# Editing a nanobody against an archaeal winged helix protein

The starting design was a nanobody with no settled position on its target, an ArnR1-like winged helix-turn-helix domain-containing protein from Archaea. Every structure and binding outcome here was computed, and none was measured.

Target sequence: MSLLHSNLSKEGVPPKMDFFLKNLRETLEAINKLIDNNINIVNTKRVRRCNDIKSSNRSKINFIWRSLKFLEEEGILELNGKTNPKTYKIKSKNRIDIDKFISEVER

Starting nanobody: EVQLVESGGGLVQPGRSLTLSCAASGFTFEYAVMGWYRQAPGKQRELVAAIAYMKLNYADSVKGRFTISRDNAKNSIYLQMNSLRPEDTALYYCAKFKRRLDSSGYPYAIYFWGQGTQVTVSS

The two are predicted to dock like this:
Amino acid sequence: MSLLHSNLSKEGVPPKMDFFLKNLRETLEAINKLIDNNINIVNTKRVRRCNDIKSSNRSKINFIWRSLKFLEEEGILELNGKTNPKTYKIKSKNRIDIDKFISEVER
Amino acid sequence: EVQLVESGGGLVQPGRSLTLSCAASGFTFEYAVMGWYRQAPGKQRELVAAIAYMKLNYADSVKGRFTISRDNAKNSIYLQMNSLRPEDTALYYCAKFKRRLDSSGYPYAIYFWGQGTQVTVSS
Repeated sequence: MSLLHSNLSKEGVPPKMDFFLKNLRETLEAINKLIDNNINIVNTKRVRRCNDIKSSNRSKINFIWRSLKFLEEEGILELNGKTNPKTYKIKSKNRIDIDKFISEVER
Repeated sequence: EVQLVESGGGLVQPGRSLTLSCAASGFTFEYAVMGWYRQAPGKQRELVAAIAYMKLNYADSVKGRFTISRDNAKNSIYLQMNSLRPEDTALYYCAKFKRRLDSSGYPYAIYFWGQGTQVTVSS
């Protein structure tokens, strides 16, 4: 005799953290492309262009903005004066090891 | 597991110098945010210096006298303390910060602490 099964709520990383980390990876990939081309200044427009994100995709642009702010707080980026729109200096001379960086943020 | 082991504390006279070391393991050292805190008897633990990749931050009371540095090859951070004063007397803790997001997407910090190393500045 089989009874109804109930789904218990999952434990683990909140959905917002997983979504944040996915977008952070995409932004770091863009930053690595800029580093490859000896470009040390980044803003939301350059990340958008590197990742072929349309200017109409406001959700993705907002996550780029959040990712750049987070990377400044983590010391990977430095605010480039008081520009409007904000620009950032990329502090690393070498490609960022994205998997290692994300593992530190996540754990 | 995160492990932080401080060393280099001791008794020194005012005006002298001391170097603290913190050996770290259990995490990706290069990208970690780390720092030094201190706690004097009867006082709250306070930030002394922090290092995040290439970004440095110092308490106002130690600017110009203390220098934080990082050696990725040795998985270690250091605190060079010059021109020591009696008010620098404290238990000095190595700390690692880990950023998390709460359920609403706001950042908060989790700290991992070493056991501390005592610095006493006295005549």

Numbering runs sequentially along each chain and follows no antibody scheme. All edits were in the nanobody's binding loops, CDR1, CDR2 and CDR3. Each variant was built from and compared with the current lead, initially the starting design.

## Tyrosine 53 to aspartate, serine 103 to leucine

With the starting design unplaced, neither Tyr53 in CDR2 nor Ser103 in CDR3 had known partners. Predicted affinity decreased, and the edits were dropped. The variant also lacked a reliable position, so contacts cannot explain the result.

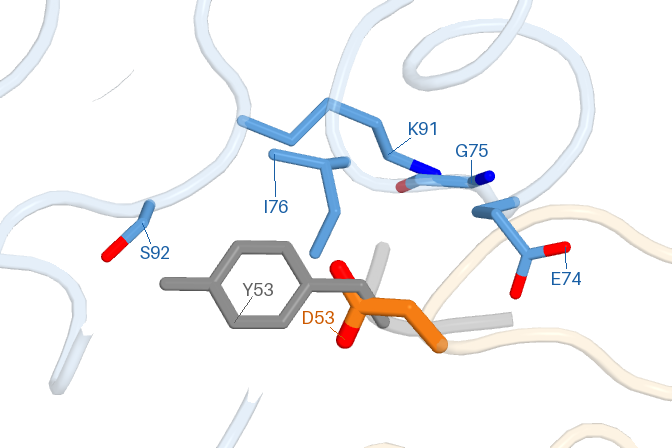
Tyrosine 53 to aspartate, with the old side chain gray, the new one orange, and target Glu74, Ile76 and Ser92 blue. Throughout, dashed lines are the polar contacts of just the one model drawn; the text counts only contacts that most of the models share.

## Threonine 28 to lysine, lysine 96 to glutamine

These edits moved a positive charge from CDR3 to CDR1, at positions with no established contacts. Predicted affinity was essentially unchanged, and the starting design stayed. Lys28 rested against target Lys100 and Gln96 hydrogen-bonded to target Glu104, without evident benefit.

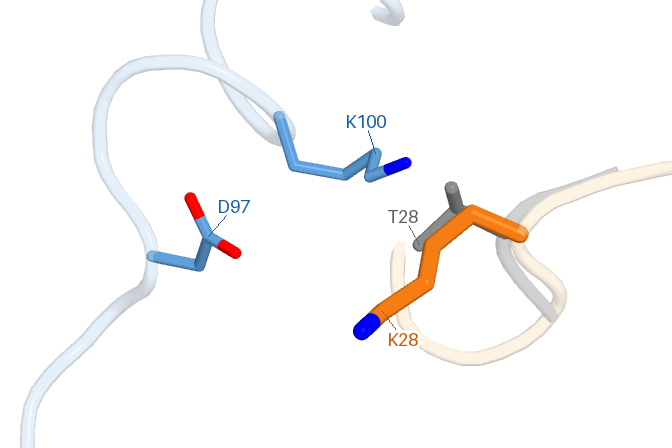
Threonine 28 to lysine near target Asp97 and Lys100, with the old binder overlaid on the new pose.

## Arginine 100 to glycine

Arg100 in CDR3 had no assignable partner. Removing its side chain was predicted to improve binding, and this variant became the current lead. The backbone of Gly100 hydrogen-bonded to target Glu74. Glycine allows backbone angles that other residues resist, which may have let the loop settle.

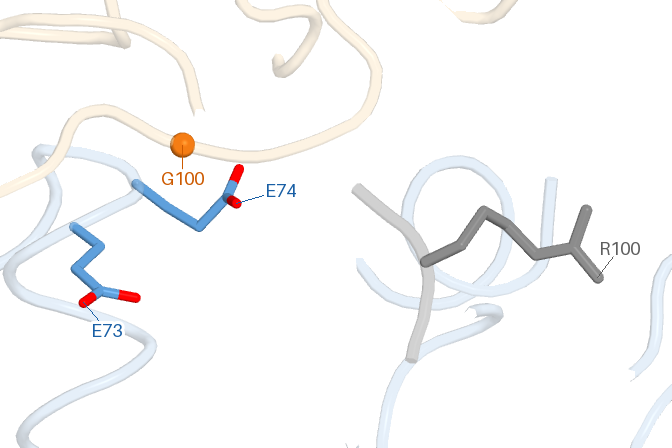
Arginine 100 to glycine near target Glu73 and Glu74, with the old binder overlaid on the new pose.

## Lysine 55 to glutamate, leucine 101 to phenylalanine

Lys55 in CDR2 formed a salt bridge with target Glu72, while Leu101 in CDR3 shared a backbone hydrogen bond with target Glu73. Predicted affinity was far lower, and the variant could not be placed reliably. Charge reversal beside an acidic stretch probably caused repulsion, though the bulkier Phe101 may have contributed.

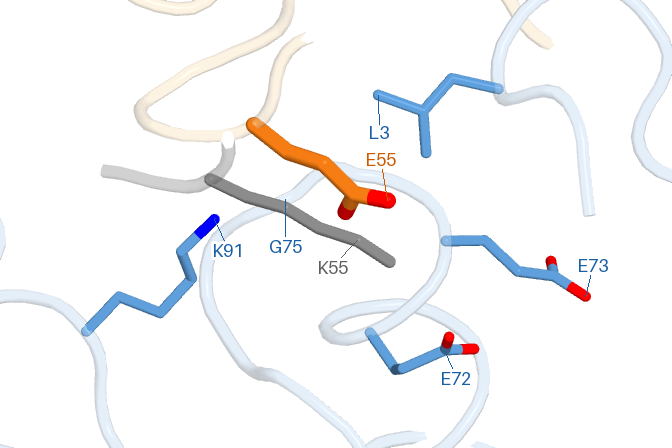
Lysine 55 to glutamate near target Glu72, Glu73 and Lys91.

## Leucine 56 to threonine, proline 107 to leucine

Neither Leu56 in CDR2 nor Pro107 in CDR3 touched the target consistently. Predicted affinity increased greatly, and both edits joined Gly100 in the current lead.

The new residues made no lasting contacts either, but the nanobody shifted. Its Thr28, Tyr31 and Ala32 engaged target Glu104, while its Phe27, Glu30 and Tyr31 lost contacts with target Arg107, Lys100 and Ile76, respectively. The effect was probably indirect, perhaps through loop shape, and neither edit can take sole credit.

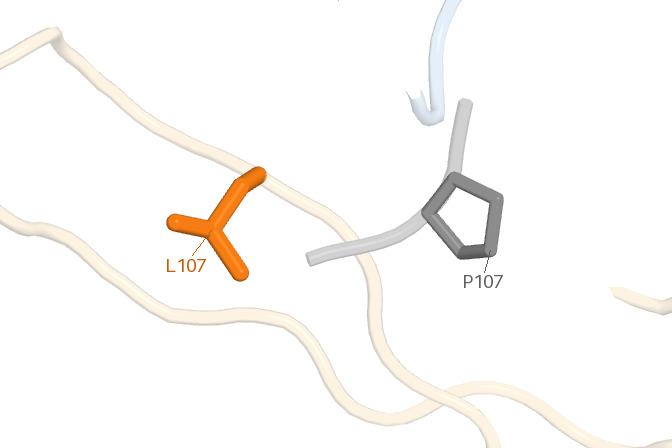
Proline 107 to leucine, with the old binder overlaid on the new pose and no target residue close enough to draw.

## Methionine 54 to glutamate, tyrosine 106 to phenylalanine

Met54 in CDR2 shared a backbone hydrogen bond with target Glu74 and lay against target Gly75 and Lys91. Tyr106 in CDR3 touched target Ser6, Leu8, Phe70 and Glu73. This variant was a much poorer predicted binder.

Glu54 only grazed the target, Phe106 disengaged, and binder residues 53 to 55 lost their backbone bonds to target Glu74. An added negative charge near that glutamate is a plausible cause, although the edits were not separated.

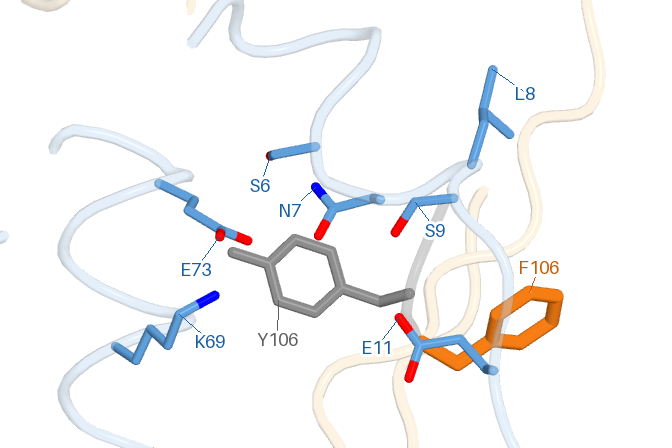
Tyrosine 106 to phenylalanine near target Ser6, Leu8 and Glu73.

## Phenylalanine 97 to arginine, tyrosine 106 to tryptophan

In CDR3, Phe97 rested on target Leu3, and Tyr106 on the patch around target Phe70. The pair was predicted to impair binding severely. Arg97 bonded to the backbone of target Glu73 and formed a salt bridge with target Glu74, but the nanobody moved and Trp106 found no stable partner. The polar gains apparently could not replace the aromatic packing.

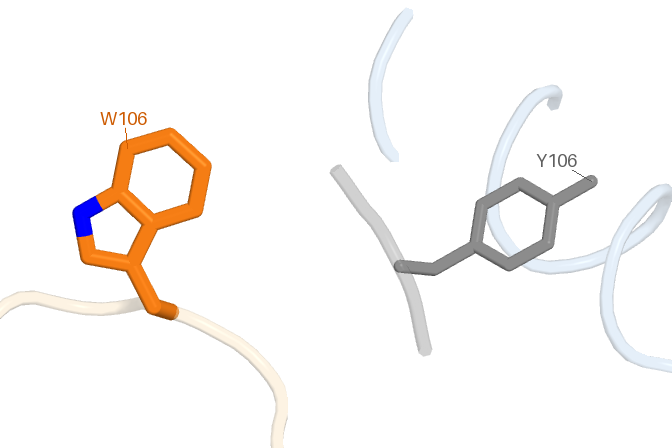
Tyrosine 106 to tryptophan, with the old binder overlaid on the new pose and no target residue within drawing range.

## Tyrosine 108 to lysine

Tyr108 in CDR3 lay against target Ser2, Leu3 and Glu74, and hydrogen-bonded to that glutamate. Predicted affinity decreased sharply, and no dependable placement remained. Lysine can pair with glutamate, but it probably could not replace the ring's broad surface.

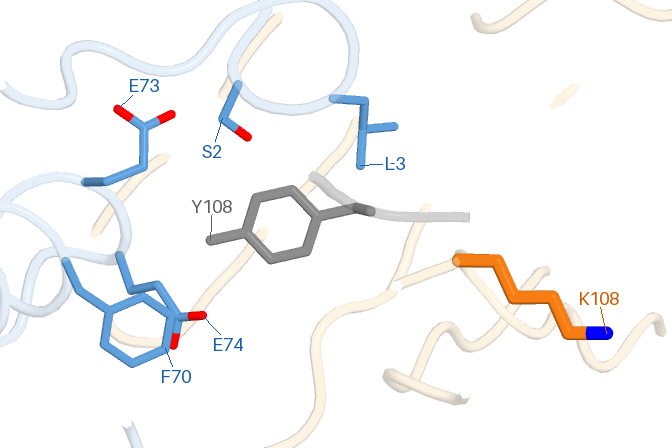
Tyrosine 108 to lysine, overlaid on the lead's pose near target Ser2, Leu3 and Glu74.

## Lysine 96 to tyrosine, arginine 99 to leucine

Both CDR3 residues formed salt bridges, Lys96 with target Glu104 and Arg99 with target Glu74. Arg99 also leaned on target Phe70 and Val105. The result was a far poorer predicted binder with an uncertain position. Removing two positive partners from an acidic surface is the likely reason.

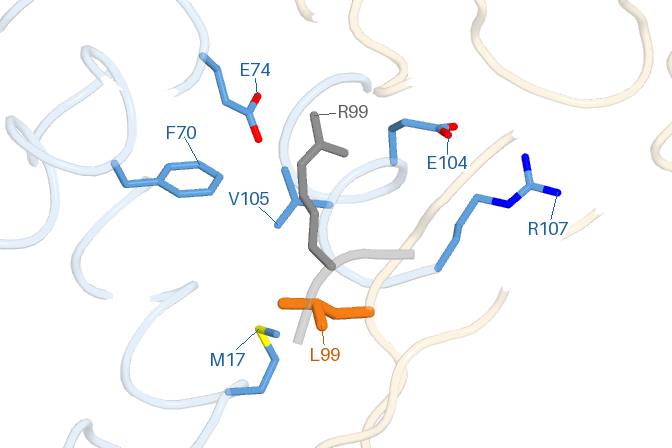
Arginine 99 to leucine, overlaid on the lead's pose near target Phe70, Glu74 and Val105.

## Alanine 52 to histidine, aspartate 102 to tryptophan

Ala52 in CDR2 sat against target Glu74, and Asp102 in CDR3 brushed target Pro14. Predicted affinity was much lower, with no clear binding arrangement. Either larger side chain could have crowded the interface.

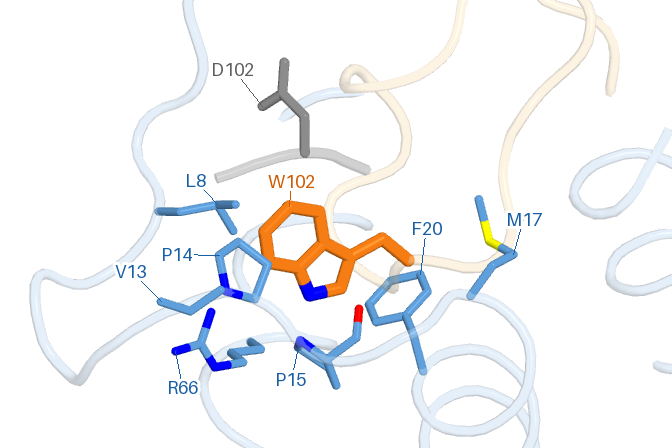
Aspartate 102 to tryptophan, overlaid on the lead's pose near target Pro14, Met17 and Phe20.

## Threonine 28 to tyrosine, tyrosine 31 to histidine

In CDR1, Thr28 touched target Lys100 and Glu104. Tyr31 covered both, along with target Phe101 and Asp97, and bonded to the backbone of Asp97. Predicted affinity decreased steeply, and the nanobody lost its defined position. Tyr28 may have been too bulky, or His31 too small and polar for this patch.

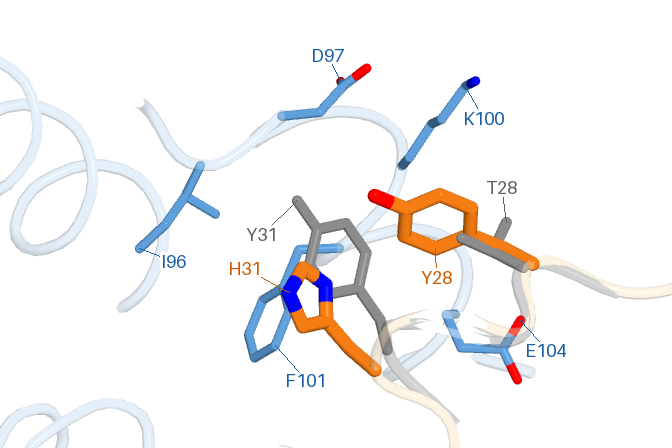
Threonine 28 to tyrosine and tyrosine 31 to histidine, overlaid on the lead's pose near target Asp97, Lys100, Phe101 and Glu104.

## Glycine 26 to serine, glycine 105 to alanine

The backbone of Gly26 in CDR1 bonded to target Arg107, while Gly105 in CDR3 skimmed target Ser6. These edits were predicted to impair binding greatly. Neither new residue held a contact, and the shifted nanobody lost interactions with target Glu104, Glu74 and Phe70. One or both loops may need glycine's flexibility.

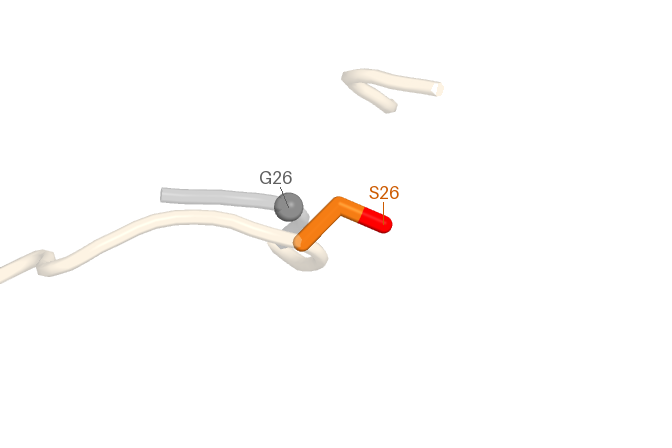
Glycine 26 to serine, with no target residue near enough to draw.

## Phenylalanine 27 to histidine, alanine 59 to tryptophan

Phe27 in CDR1 lightly touched target Glu104 and Arg107, and Ala59 in CDR2 had no regular partner. Predicted affinity was far lower. Contacts at the edited positions were unchanged and do not explain this. The nanobody did shift, losing the backbone bond between its Lys55 and target Glu74.

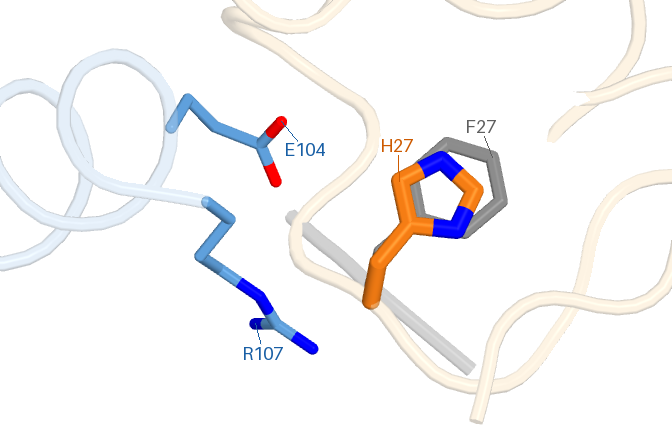
Phenylalanine 27 to histidine near target Glu104 and Arg107.

## Asparagine 57 to threonine, tyrosine 108 to serine

Asn57 in CDR2 had no persistent contact, whereas Tyr108 spanned target Ser2, Leu3 and Glu74. The variant was a much poorer predicted binder and had no trustworthy placement. Serine keeps a hydroxyl but lacks tyrosine's reach, which may account for the loss.

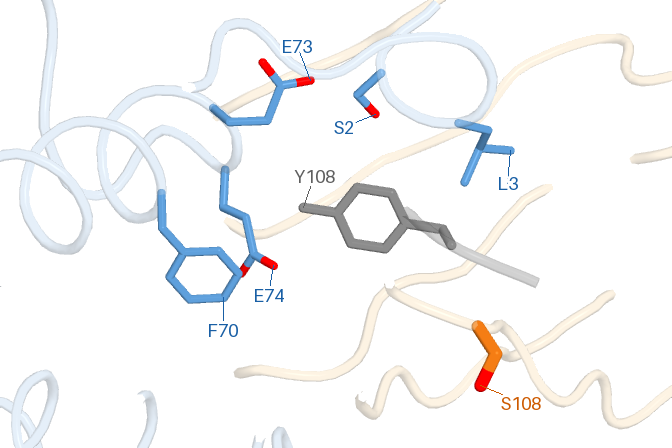
Tyrosine 108 to serine, overlaid on the lead's pose near target Ser2, Leu3 and Glu74.

## Tyrosine 108 to glutamate

This edit put an acid in place of the ring that bonded to target Glu74. Predicted affinity decreased markedly, leaving the complex undefined. Charge repulsion may have compounded the loss of packing.

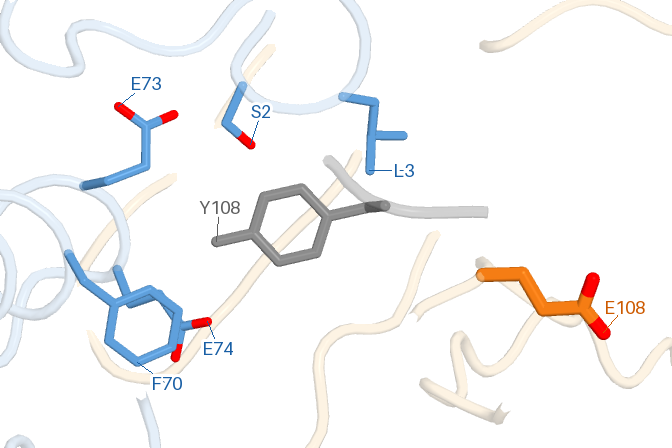
Tyrosine 108 to glutamate, overlaid on the lead's pose near target Leu3, Glu73 and Glu74.

## Tyrosine 31 to aspartate, tyrosine 53 to lysine

Tyr31 covered the patch around target Phe101. Tyr53 touched target Gly75 and Ile76 and hydrogen-bonded to target Ser92 and the Glu74 backbone. The edits were predicted to impair binding heavily, and no convincing pose emerged. Replacing both rings with charged groups probably removed important packing.

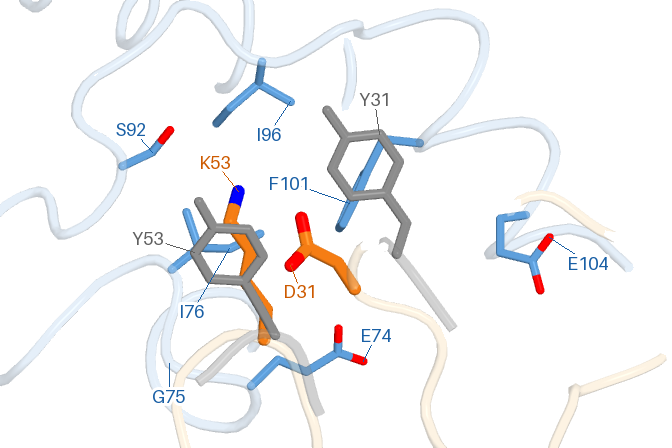
Tyrosine 31 to aspartate and tyrosine 53 to lysine, overlaid on the lead's pose near target Ile76, Ser92 and Phe101.

## Tyrosine 108 to arginine

Here a flat, positively charged group replaced the ring beside target Leu3 and Glu74. Predicted affinity was much lower, and the binding position was unresolved. Since both charges fared poorly here, the missing aromatic ring is the likeliest common cause.

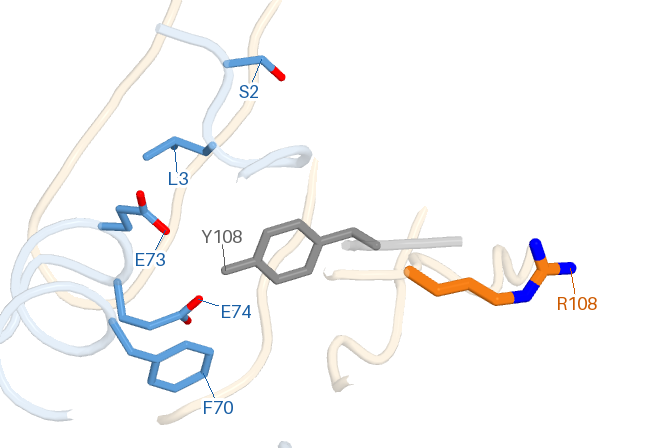
Tyrosine 108 to arginine near target Ser2, Leu3 and Glu74.

## Tyrosine 106 to phenylalanine, isoleucine 110 to valine

In CDR3, Tyr106 touched target Ser6, Leu8, Phe70 and Glu73, while Ile110 had no consistent partner. This variant was a better predicted binder and became the current lead.

Phe106 nestled against target Phe20 and Phe70, and Val110 stayed unengaged. Binder Lys55 gained contact with target Gly75, and binder Asn57 bonded to the backbone of target Met1. Losing the hydroxyl may suit the nonpolar patch, although Val110 could have contributed. The result also suggests that Glu54 was the problem in the earlier Phe106 variant.

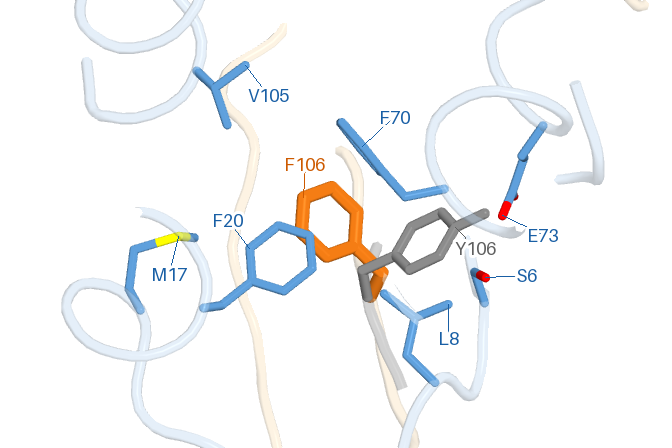
Tyrosine 106 to phenylalanine near target Leu8, Phe20 and Phe70.

## Valine 33 to tryptophan, asparagine 57 to tryptophan

Val33 in CDR1 touched target Met1, and Asn57 in CDR2 bonded to that residue's backbone. Predicted affinity decreased greatly, so the current lead stayed. Trp33 hydrogen-bonded to target Glu74, but binder Ala52 and Met54 lost contacts with it, and Trp57 had no lasting partner. The large ring at 33 may have displaced CDR2.

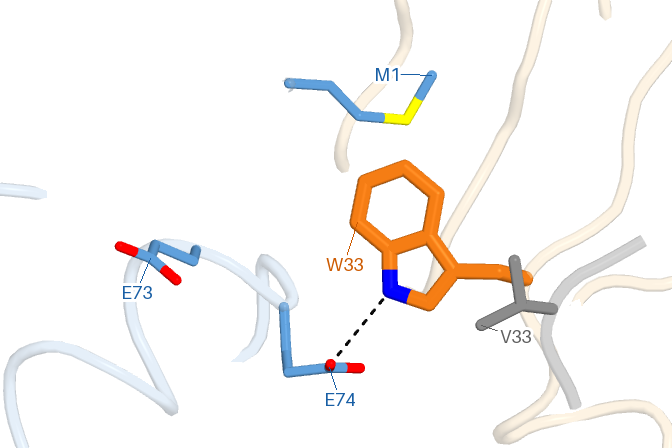
Valine 33 to tryptophan near target Met1, Glu73 and Glu74.

## The resulting design and what the target wants

The best design combined arginine 100 to glycine, leucine 56 to threonine, proline 107 to leucine, tyrosine 106 to phenylalanine and isoleucine 110 to valine. Its predicted affinity was far higher than the starting design's, and its interface was modelled with confidence.

Final nanobody: EVQLVESGGGLVQPGRSLTLSCAASGFTFEYAVMGWYRQAPGKQRELVAAIAYMKTNYADSVKGRFTISRDNAKNSIYLQMNSLRPEDTALYYCAKFKRGLDSSGFLYAVYFWGQGTQVTVSS

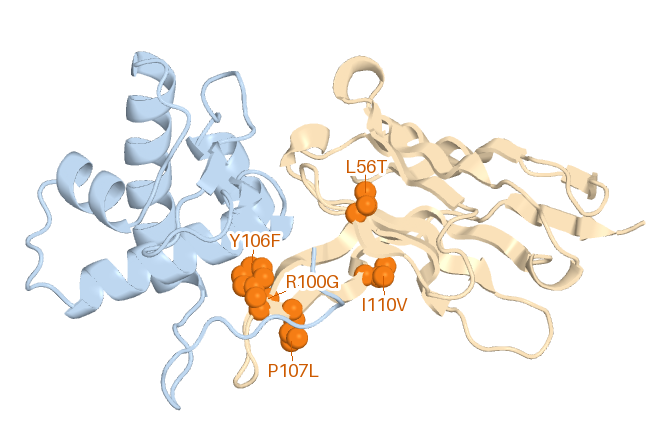
The final complex, with the target pale blue, the binder pale orange and side chains that differ from the start as orange spheres.

The predictions favor a binder that surrounds target Glu74. Binder residues 53 to 55 bonded to its backbone, while binder Arg99 supplied a salt bridge and Tyr108 a hydrogen bond. Positive side chains also appear to suit binder positions 55 and 96, opposite target Glu72 and Glu104.

Around these polar contacts, the predictions favor rings. Binder Tyr31 lay against target Phe101 and its neighbors, Tyr53 against target Ile76, and Phe106 against target Phe20 and Phe70. The evidence is firmest for tyrosine at binder position 108 and for glycine over arginine at 100, because single edits tested them. The other preferences rest on paired edits, including Thr56 with Leu107, which ended up against target His5.

The predictions argue against acids at binder positions 54 and 55, charged replacements for the interface tyrosines, bulky residues at 28, 33 and 52, and replacing both Gly26 and Gly105. They favor preserving the CDR2 backbone bonds and the aromatic packing over adding a new contact that disturbs them.